# Substitutions in a nanobody designed against a Rieske protein

The target is a Rieske domain-containing protein from Halomonadaceae.

Target sequence, possibly one domain of the protein: MHDAWRNYANAPQEGAIVCPSNVIQEGKSHCLEIINNDGSFPVIATRIEGAIYCYVNACPHQYLPLNYRSDSIISSDGSRLLCSAHGAAFDIKTGNCLTGAFDKLDAIPVFEDQEGNVCIG

Starting nanobody, numbered sequentially rather than by an antibody scheme: EVQLVESGGGLVQPGGSLTLSCAASGFWSRPNALAWYRQAPGKKRELVAGVQTLGFKTYMDSVKGRFTISRDNAKNSVYLQMNSLRAEDTAVYYCAAVEYSIFGANYWGQGTLVTVSS

Predicted structure:
Amino acid sequence: MHDAWRNYANAPQEGAIVCPSNVIQEGKSHCLEIINNDGSFPVIATRIEGAIYCYVNACPHQYLPLNYRSDSIISSDGSRLLCSAHGAAFDIKTGNCLTGAFDKLDAIPVFEDQEGNVCIG
Amino acid sequence: EVQLVESGGGLVQPGGSLTLSCAASGFWSRPNALAWYRQAPGKKRELVAGVQTLGFKTYMDSVKGRFTISRDNAKNSVYLQMNSLRAEDTAVYYCAAVEYSIFGANYWGQGTLVTVSS
């Protein structure tokens, strides 16, 4: 499961730019697309205590995006990502499902490059 | 039910300018991303520029500094300002809309032809 993101359609190459780092605001989750010649790849990027956590924007139950019904996908205390279609909650730092018996979110490893971009790898 | 309608293509001399427009309709919510692709005869379709709901933009290397993508969320429209046009920019330009989905199908317009020729 650590490399599950590689099995998705239009999965990007290692080193692909997700977004400028400054787009991802502290304490907030951002749904975005990595766009390439063949299409797009949906990502959730969240910044907590300065660290960026990225997941494929697909709830493990039926692989609907977490923001399928609503863009309000972060809990009021800022600790969990919420699937708007099924009500499942996931720990922001680990992707682990905290409600029900679903698998965790598919993590995407990222780093910040010298130019201030968040990159896969 | 989803429609993307491009306009603004035409014949232009090298060094000239054109503005492409795309109006998007029929979406349940605002598309996560809007993009321009192009396809020259005998070549694969390529991403020219994209703009996210979050506002950040991407460009292919050969158009950086010459093309500008912009988005009007109130009109659900995306624009491509093309300056300093070159013969190699000749292509059919397609508007694309990206929905939030891992099944990842872009919605495509019909295309608008841009010809750069002296």

Every structure and outcome here is a computed prediction, with no laboratory measurement behind it.

## Variant 1

For the Leu54→Tyr + Phe56→Tyr + Ile102→Met + Asn106→Ser variant, predicted binding deteriorates sharply. In the starting nanobody's CDR2 loop, Leu54 rests against target Val23, His30 and Leu32, and Phe56 against target Cys19 and Pro20. Tyrosine hydroxyls may suit these largely nonpolar patches poorly, but the variant cannot be placed reliably, so the cause is uncertain. The starting design remains the current lead.

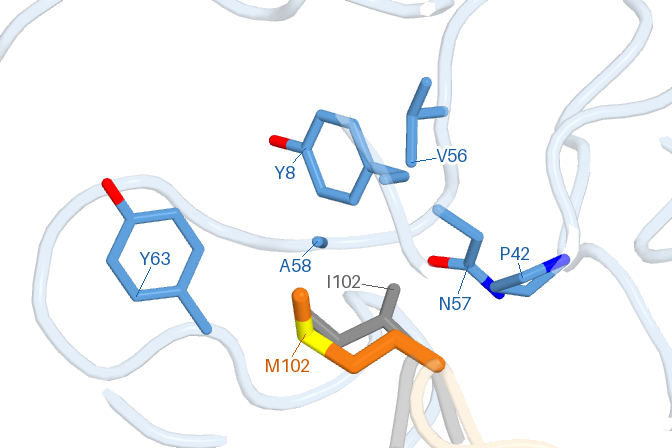
Ile102→Met is shown with the old side chain gray, the new one orange, and target residues including Tyr8, Pro42 and Tyr63 blue. Only one of the repeated predictions is pictured each time, with dashes for its possible hydrogen bonds; the text counts only contacts that most of the models share.

## Variant 2

The predicted effect of Ser101→Ala + Ile102→Leu is roughly neutral for binding. In CDR3, Ile102 lies against target Tyr8, Pro42, Ala58 and Tyr63, whereas leucine finds no lasting partner. Neighboring binder Phe103 picks up target Tyr8 and Ala58, which may compensate. Neither substitution is kept.

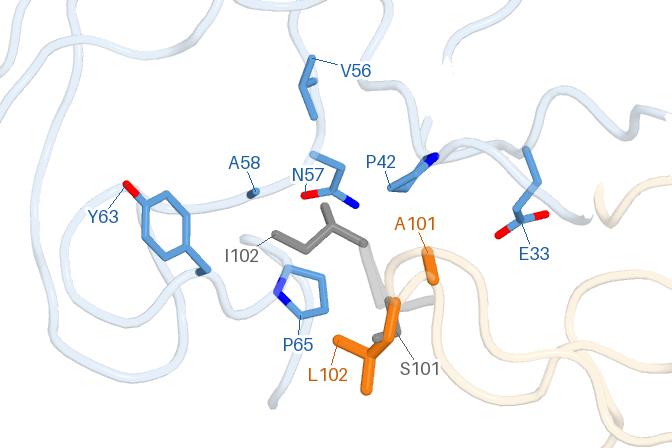
Ile102→Leu + Ser101→Ala appears with target Pro42, Ala58, Tyr63 and Pro65.

## Variant 3

With Gln52→Lys + Tyr100→Leu + Gly104→Asn, binding is expected to suffer severely. In the current lead, Gln52 hydrogen-bonds to the backbone of target Glu33, and Tyr100 leans on target Pro65 and Asn67. Replacing the amide and the ring could disrupt both sites, though the model offers no dependable complex to check.

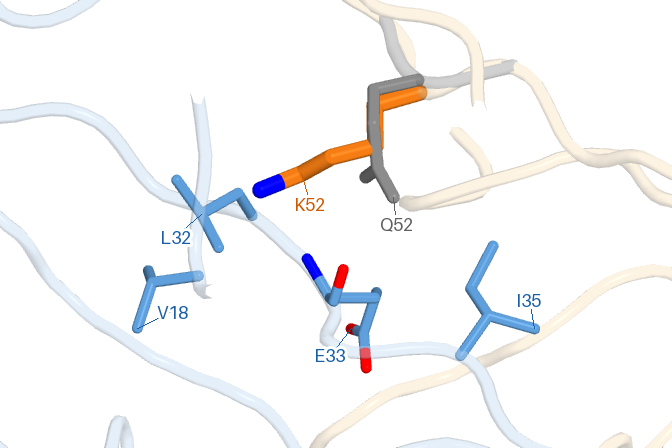
Gln52→Lys is laid onto the earlier design's pose beside target Leu32, Glu33 and Ile35.

## Variant 4

For Leu54→His + Glu99→Tyr + Ser101→Arg + Ile102→Trp, modelled binding deteriorates greatly. Binder Ser101 only grazes target Pro42 and Pro65, and putting arginine there with tryptophan next door may crowd CDR3. Histidine also brings polarity to the patch that binder Leu54 covers. Without a trustworthy pose, both explanations remain guesses.

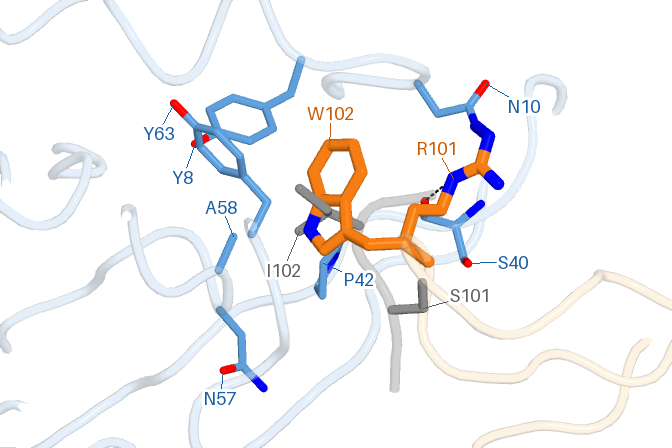
Ile102→Trp + Ser101→Arg is drawn with target Tyr8, Pro42 and Tyr63.

## Variant 5

The computed effect of Thr53→Ser + Ser101→Gly is favorable for binding. Thr53 in CDR2 has no steady partner, but serine hydrogen-bonds to target Glu33 through both backbone and side chain. Binder Gly101 still only skims target Pro42 and Pro65, while adjacent Tyr100 gains packing against target Leu32 and Glu33 and a hydrogen bond to the Leu32 backbone. Smaller residues may let both loops settle closer. This variant becomes the current lead.

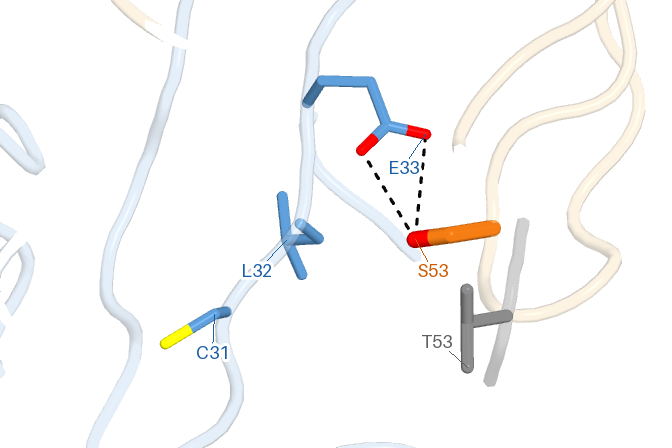
Thr53→Ser is shown beside target Cys31, Leu32 and Glu33.

## Variant 6

With Phe56→Lys + Ile102→Trp, predicted binding suffers heavily. Lysine puts a charge where the binder's ring covers target Cys19 and Pro20, and tryptophan may be too large for the site around target Tyr8 and Pro42. No credible pose emerges, and the current lead stands.

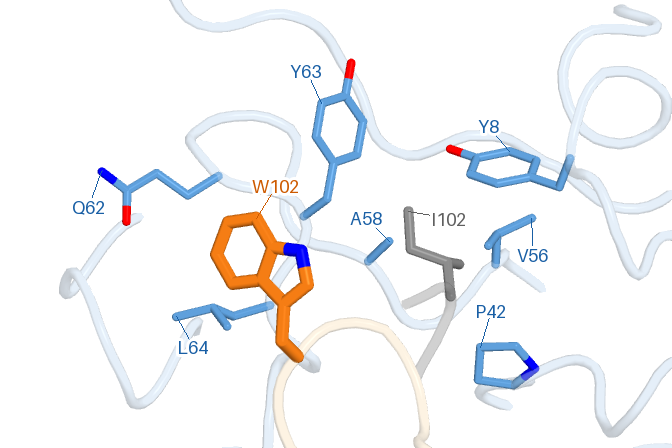
Ile102→Trp is laid onto the earlier design's pose among target Tyr8, Pro42, Ala58 and Tyr63.

## Variant 7

For Ala33→Tyr + Gln52→Lys + Tyr100→Phe + Gly101→Phe, binding is predicted to deteriorate steeply. The current lead's Tyr100 hydrogen-bonds to target Asn57 and the Leu32 backbone, and phenylalanine lacks the hydroxyl for this. Two small binder residues also become large rings. The variant's placement is too uncertain to tell these effects apart.

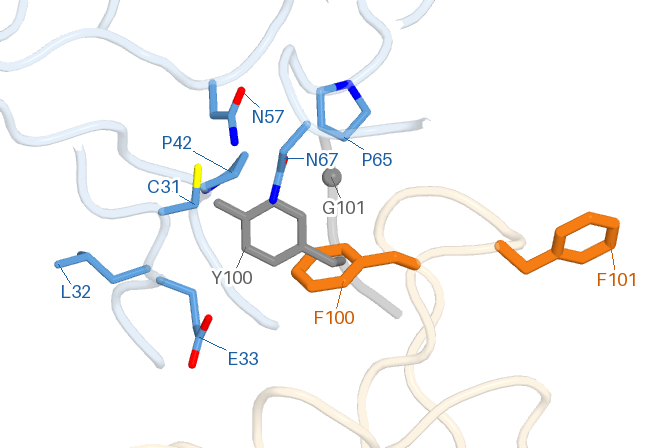
Tyr100→Phe + Gly101→Phe is laid onto the earlier design's pose near target Leu32, Pro42, Asn57 and Pro65.

## Variant 8

The expected effect of Gln52→Asn + Thr58→Ile + Tyr100→Arg + Ala105→Phe is favorable for binding. Binder Arg100 trades the tyrosine's contacts for a salt bridge with target Asp71, while lying along target Asn67 and hydrogen-bonding to its backbone. Binder Phe105 covers target Ile35, Gly39 and Ser40, where alanine made no steady contact.

In CDR2, Asn52 hydrogen-bonds to the backbone of target Glu33, and Ile58 just reaches target Ile35. Binder Ile102 releases target Tyr8 and Pro42 as binder Phe103 gains Tyr8 and Ala9. The charge pair and added packing plausibly both help, but neither is tested alone. All four substitutions enter the current lead.

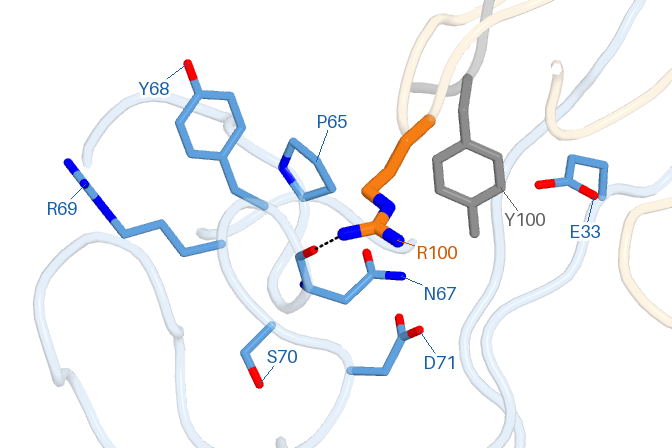
Tyr100→Arg appears with target Asn67, Tyr68 and Asp71.

## Variant 9

With Gly50→Phe + Phe56→Met + Phe103→Trp, modelled binding suffers greatly. The current lead's Phe103 nestles among target Tyr8, Ala9, Phe41, Pro42 and Val56, and its Gly50 sits near target Ile35. Larger residues may overfill either space, although no reliable complex is available to show it.

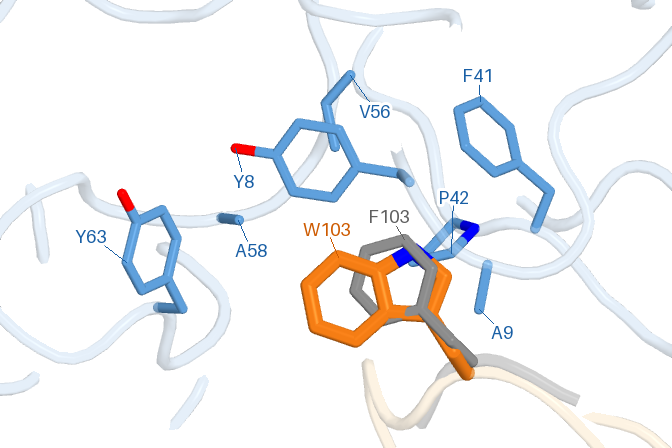
Phe103→Trp is drawn among target Tyr8, Phe41, Pro42 and Val56.

## Variant 10

For Phe56→Trp + Ile58→Leu + Gly101→Val, predicted binding deteriorates. Binder Trp56 keeps target Ile17 and Pro20 but loses Cys19, suggesting that the larger ring fits less closely. Binder Leu58 packs more fully against target Ile35, while Val101 gives up glycine's faint contacts. The current lead is retained.

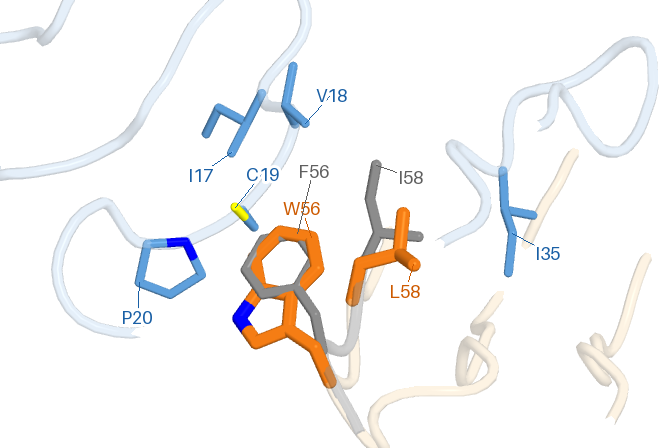
Phe56→Trp + Ile58→Leu is shown with target Ile17, Cys19, Pro20 and Ile35.

## Variant 11

The computed effect of Ser53→Thr + Gly101→Gln + Phe105→Ile is unfavorable for binding. Binder Thr53 keeps its bonds to target Glu33 but loses the one serine now makes to the backbone of target Cys31. Binder Ile105 retains target Gly39 but not Ile35 or Ser40, perhaps because a branched chain spans less surface than a ring.

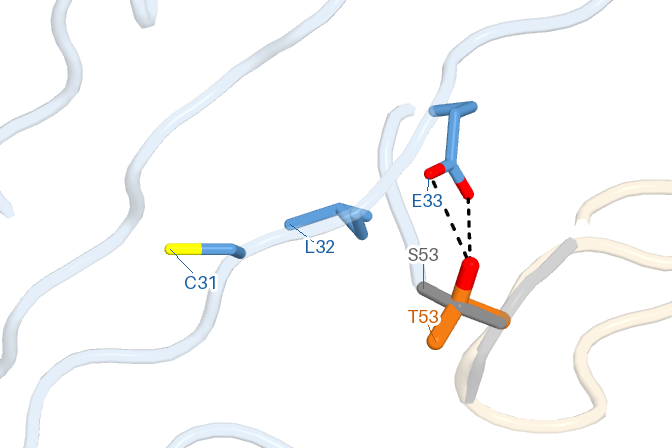
Ser53→Thr appears beside target Cys31, Leu32 and Glu33.

## Variant 12

With Val51→Tyr + Phe105→Asp, binding is expected to suffer. Either residue at binder position 51 merely brushes target Ile35. Binder Asp105 loses all of the ring's packing, and the backbone hydrogen bond between binder Gly104 and target Ser40 disappears, making aspartate the likelier cause.

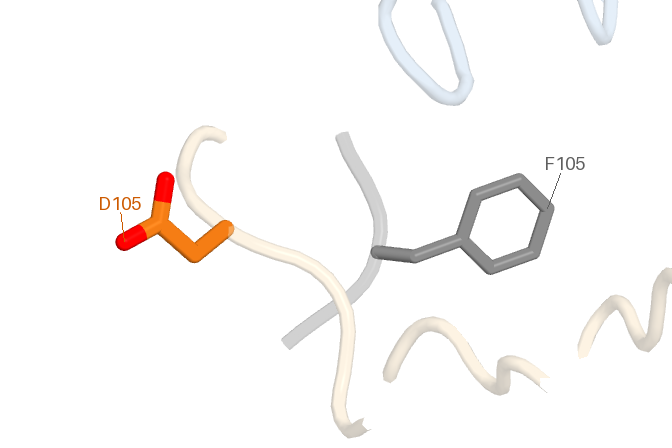
Phe105→Asp is shown with the old binder laid onto the new pose and no target residue close enough to draw.

## Variant 13

For Ala33→Tyr + Leu34→Val + Phe56→Val + Phe105→Asn, predicted binding deteriorates sharply. Binder Val56 keeps target Pro20 but exchanges Ile17 and Cys19 for Val23. Binder Asn105 has no stable partner, and Phe103 loses target Tyr8, Ala9 and Phe41. New contacts, including binder Tyr33 against target Ile35 and Ser40, apparently cannot offset so much lost aromatic packing.

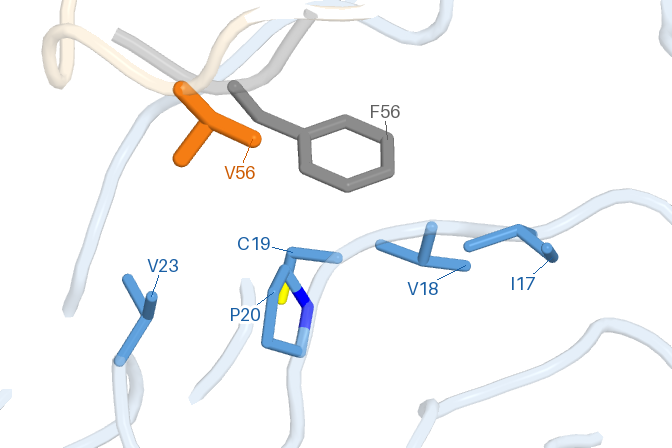
Phe56→Val is drawn with target Ile17, Cys19, Pro20 and Val23.

## Variant 14

The modelled effect of Val98→Thr + Phe103→Val + Gly104→Thr is unfavorable for binding. Binder Val103 only grazes target Asn10, Ser40 and Pro42, and seems too short for the hydrophobic site that phenylalanine fills. Binder Thr104 reaches the backbone of target Ser40 through its side chain, replacing glycine's backbone-to-backbone bond.

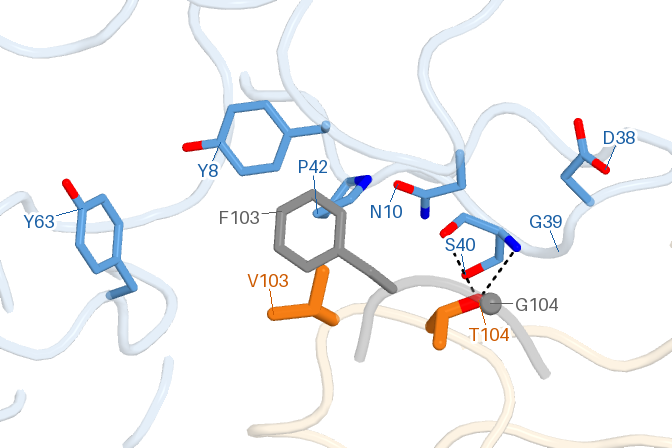
Phe103→Val + Gly104→Thr appears with target Tyr8, Asn10, Ser40 and Pro42.

## Variant 15

With Arg100→Val + Phe105→Leu, predicted binding suffers. Short, uncharged valine loses the salt bridge to target Asp71 and the hydrogen bond to target Asn67. Leucine holds none of binder Phe105's contacts, hinting that hydrophobicity alone is insufficient there.

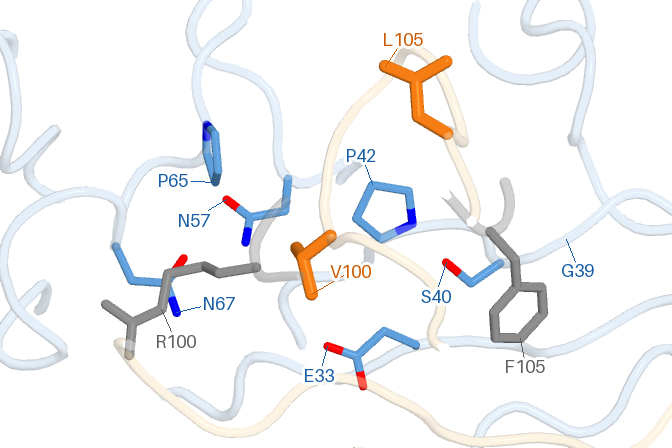
Arg100→Val + Phe105→Leu is shown with target Gly39, Ser40, Pro65 and Asn67.

## Variant 16

For Asn32→Ser + Val98→Gly + Ile102→Gln, binding is predicted to improve. The substituted residues' own contacts do not explain this: Ser32 loses a hydrogen bond to target Glu33, Gly98 has no steady partner, and Gln102, like isoleucine, only skims target Ser40 and Pro42. The benefit may be indirect, since in CDR1 Arg30 now rests on target Tyr68 and bonds to its backbone, and Ala33 regains target Ile35. This variant becomes the current lead.

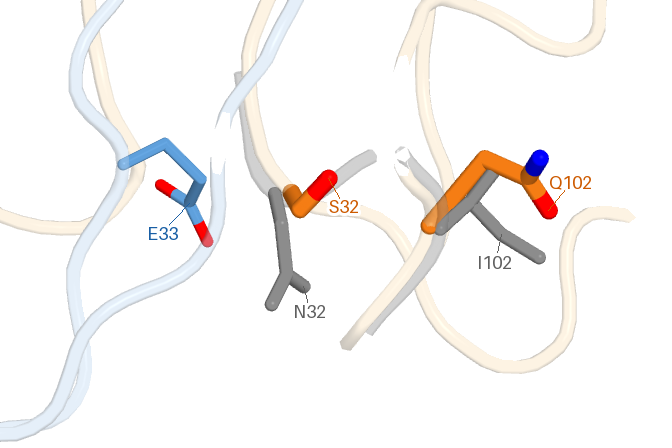
Ile102→Gln + Asn32→Ser is drawn with target Glu33.

## Variant 17

The expected effect of Trp28→Met + Pro31→Phe + Phe103→Gly is strongly unfavorable for binding. Binder positions 28 and 31 make no lasting contact before or after, whereas glycine removes the ring lying against target Tyr8, Phe41, Pro42, Val56 and Ala58. That loss probably matters most, although binder Arg30 and Ala33 also lose their newly gained contacts.

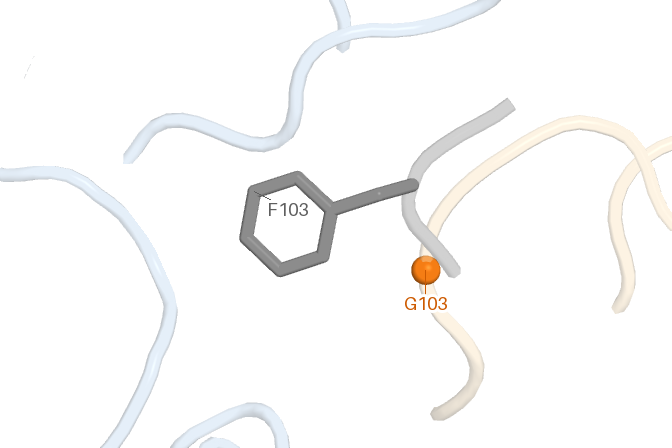
Phe103→Gly is shown with the old binder laid onto the new pose and no target residue near enough to draw.

## Variant 18

With Arg100→Tyr + Phe103→Tyr + Phe105→Trp, computed binding suffers severely. Binder Tyr100 still bonds to target Asn67 but forfeits the salt bridge to Asp71. Binder Tyr103 and Trp105 preserve most of the packing, so the contacts only partly explain the drop. The lost charge and a hydroxyl in a nonpolar site may both contribute.

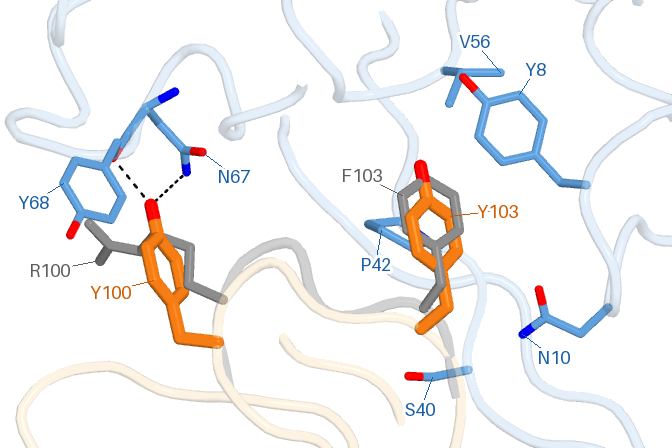
Phe103→Tyr + Arg100→Tyr appears with target Tyr8, Pro42, Val56 and Asn67.

## The final design

Variant 16 is the best design, with predicted binding far better than at the start. It combines the substitutions of variants 5, 8 and 16.

Final sequence: EVQLVESGGGLVQPGGSLTLSCAASGFWSRPSALAWYRQAPGKKRELVAGVNSLGFKIYMDSVKGRFTISRDNAKNSVYLQMNSLRAEDTAVYYCAAGERGQFGFNYWGQGTLVTVSS

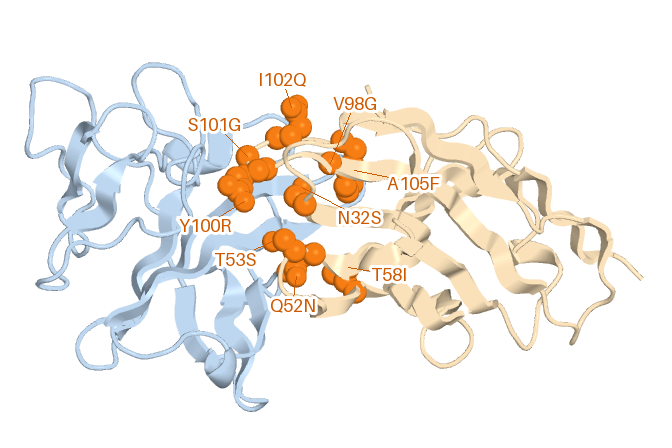
The whole final complex shows the target pale blue, the binder pale orange, and side chains that differ from the start as orange spheres.

## What this target wants from a binder

Every variant changes several residues, so preferences at single positions are inferences. The predictions favor three binder phenylalanines: Phe56 on target Ile17, Cys19 and Pro20; Phe103 in the hydrophobic site around target Phe41 and Pro42; and Phe105 across target Ile35, Gly39 and Ser40. Every variant replacing one fares worse, even with another aromatic residue.

They also favor a long, positive side chain at binder position 100 to reach target Asp71, and compact hydrogen-bonding residues at 52 and 53 for target Glu33. Binder Gly104 pairs with the backbone of target Ser40, binder Arg30 and Leu54 meet target Tyr68 and Leu32 respectively, and framework Tyr37 and Leu47 hold the target loop around Asn36 and Asn37.

Binder position 101 appears best kept small, while 102 tolerates polar glutamine. The predictions discourage tyrosine at 33, lysine at 52, rings at 54 and tryptophan at 102, all of which occur only in much poorer variants.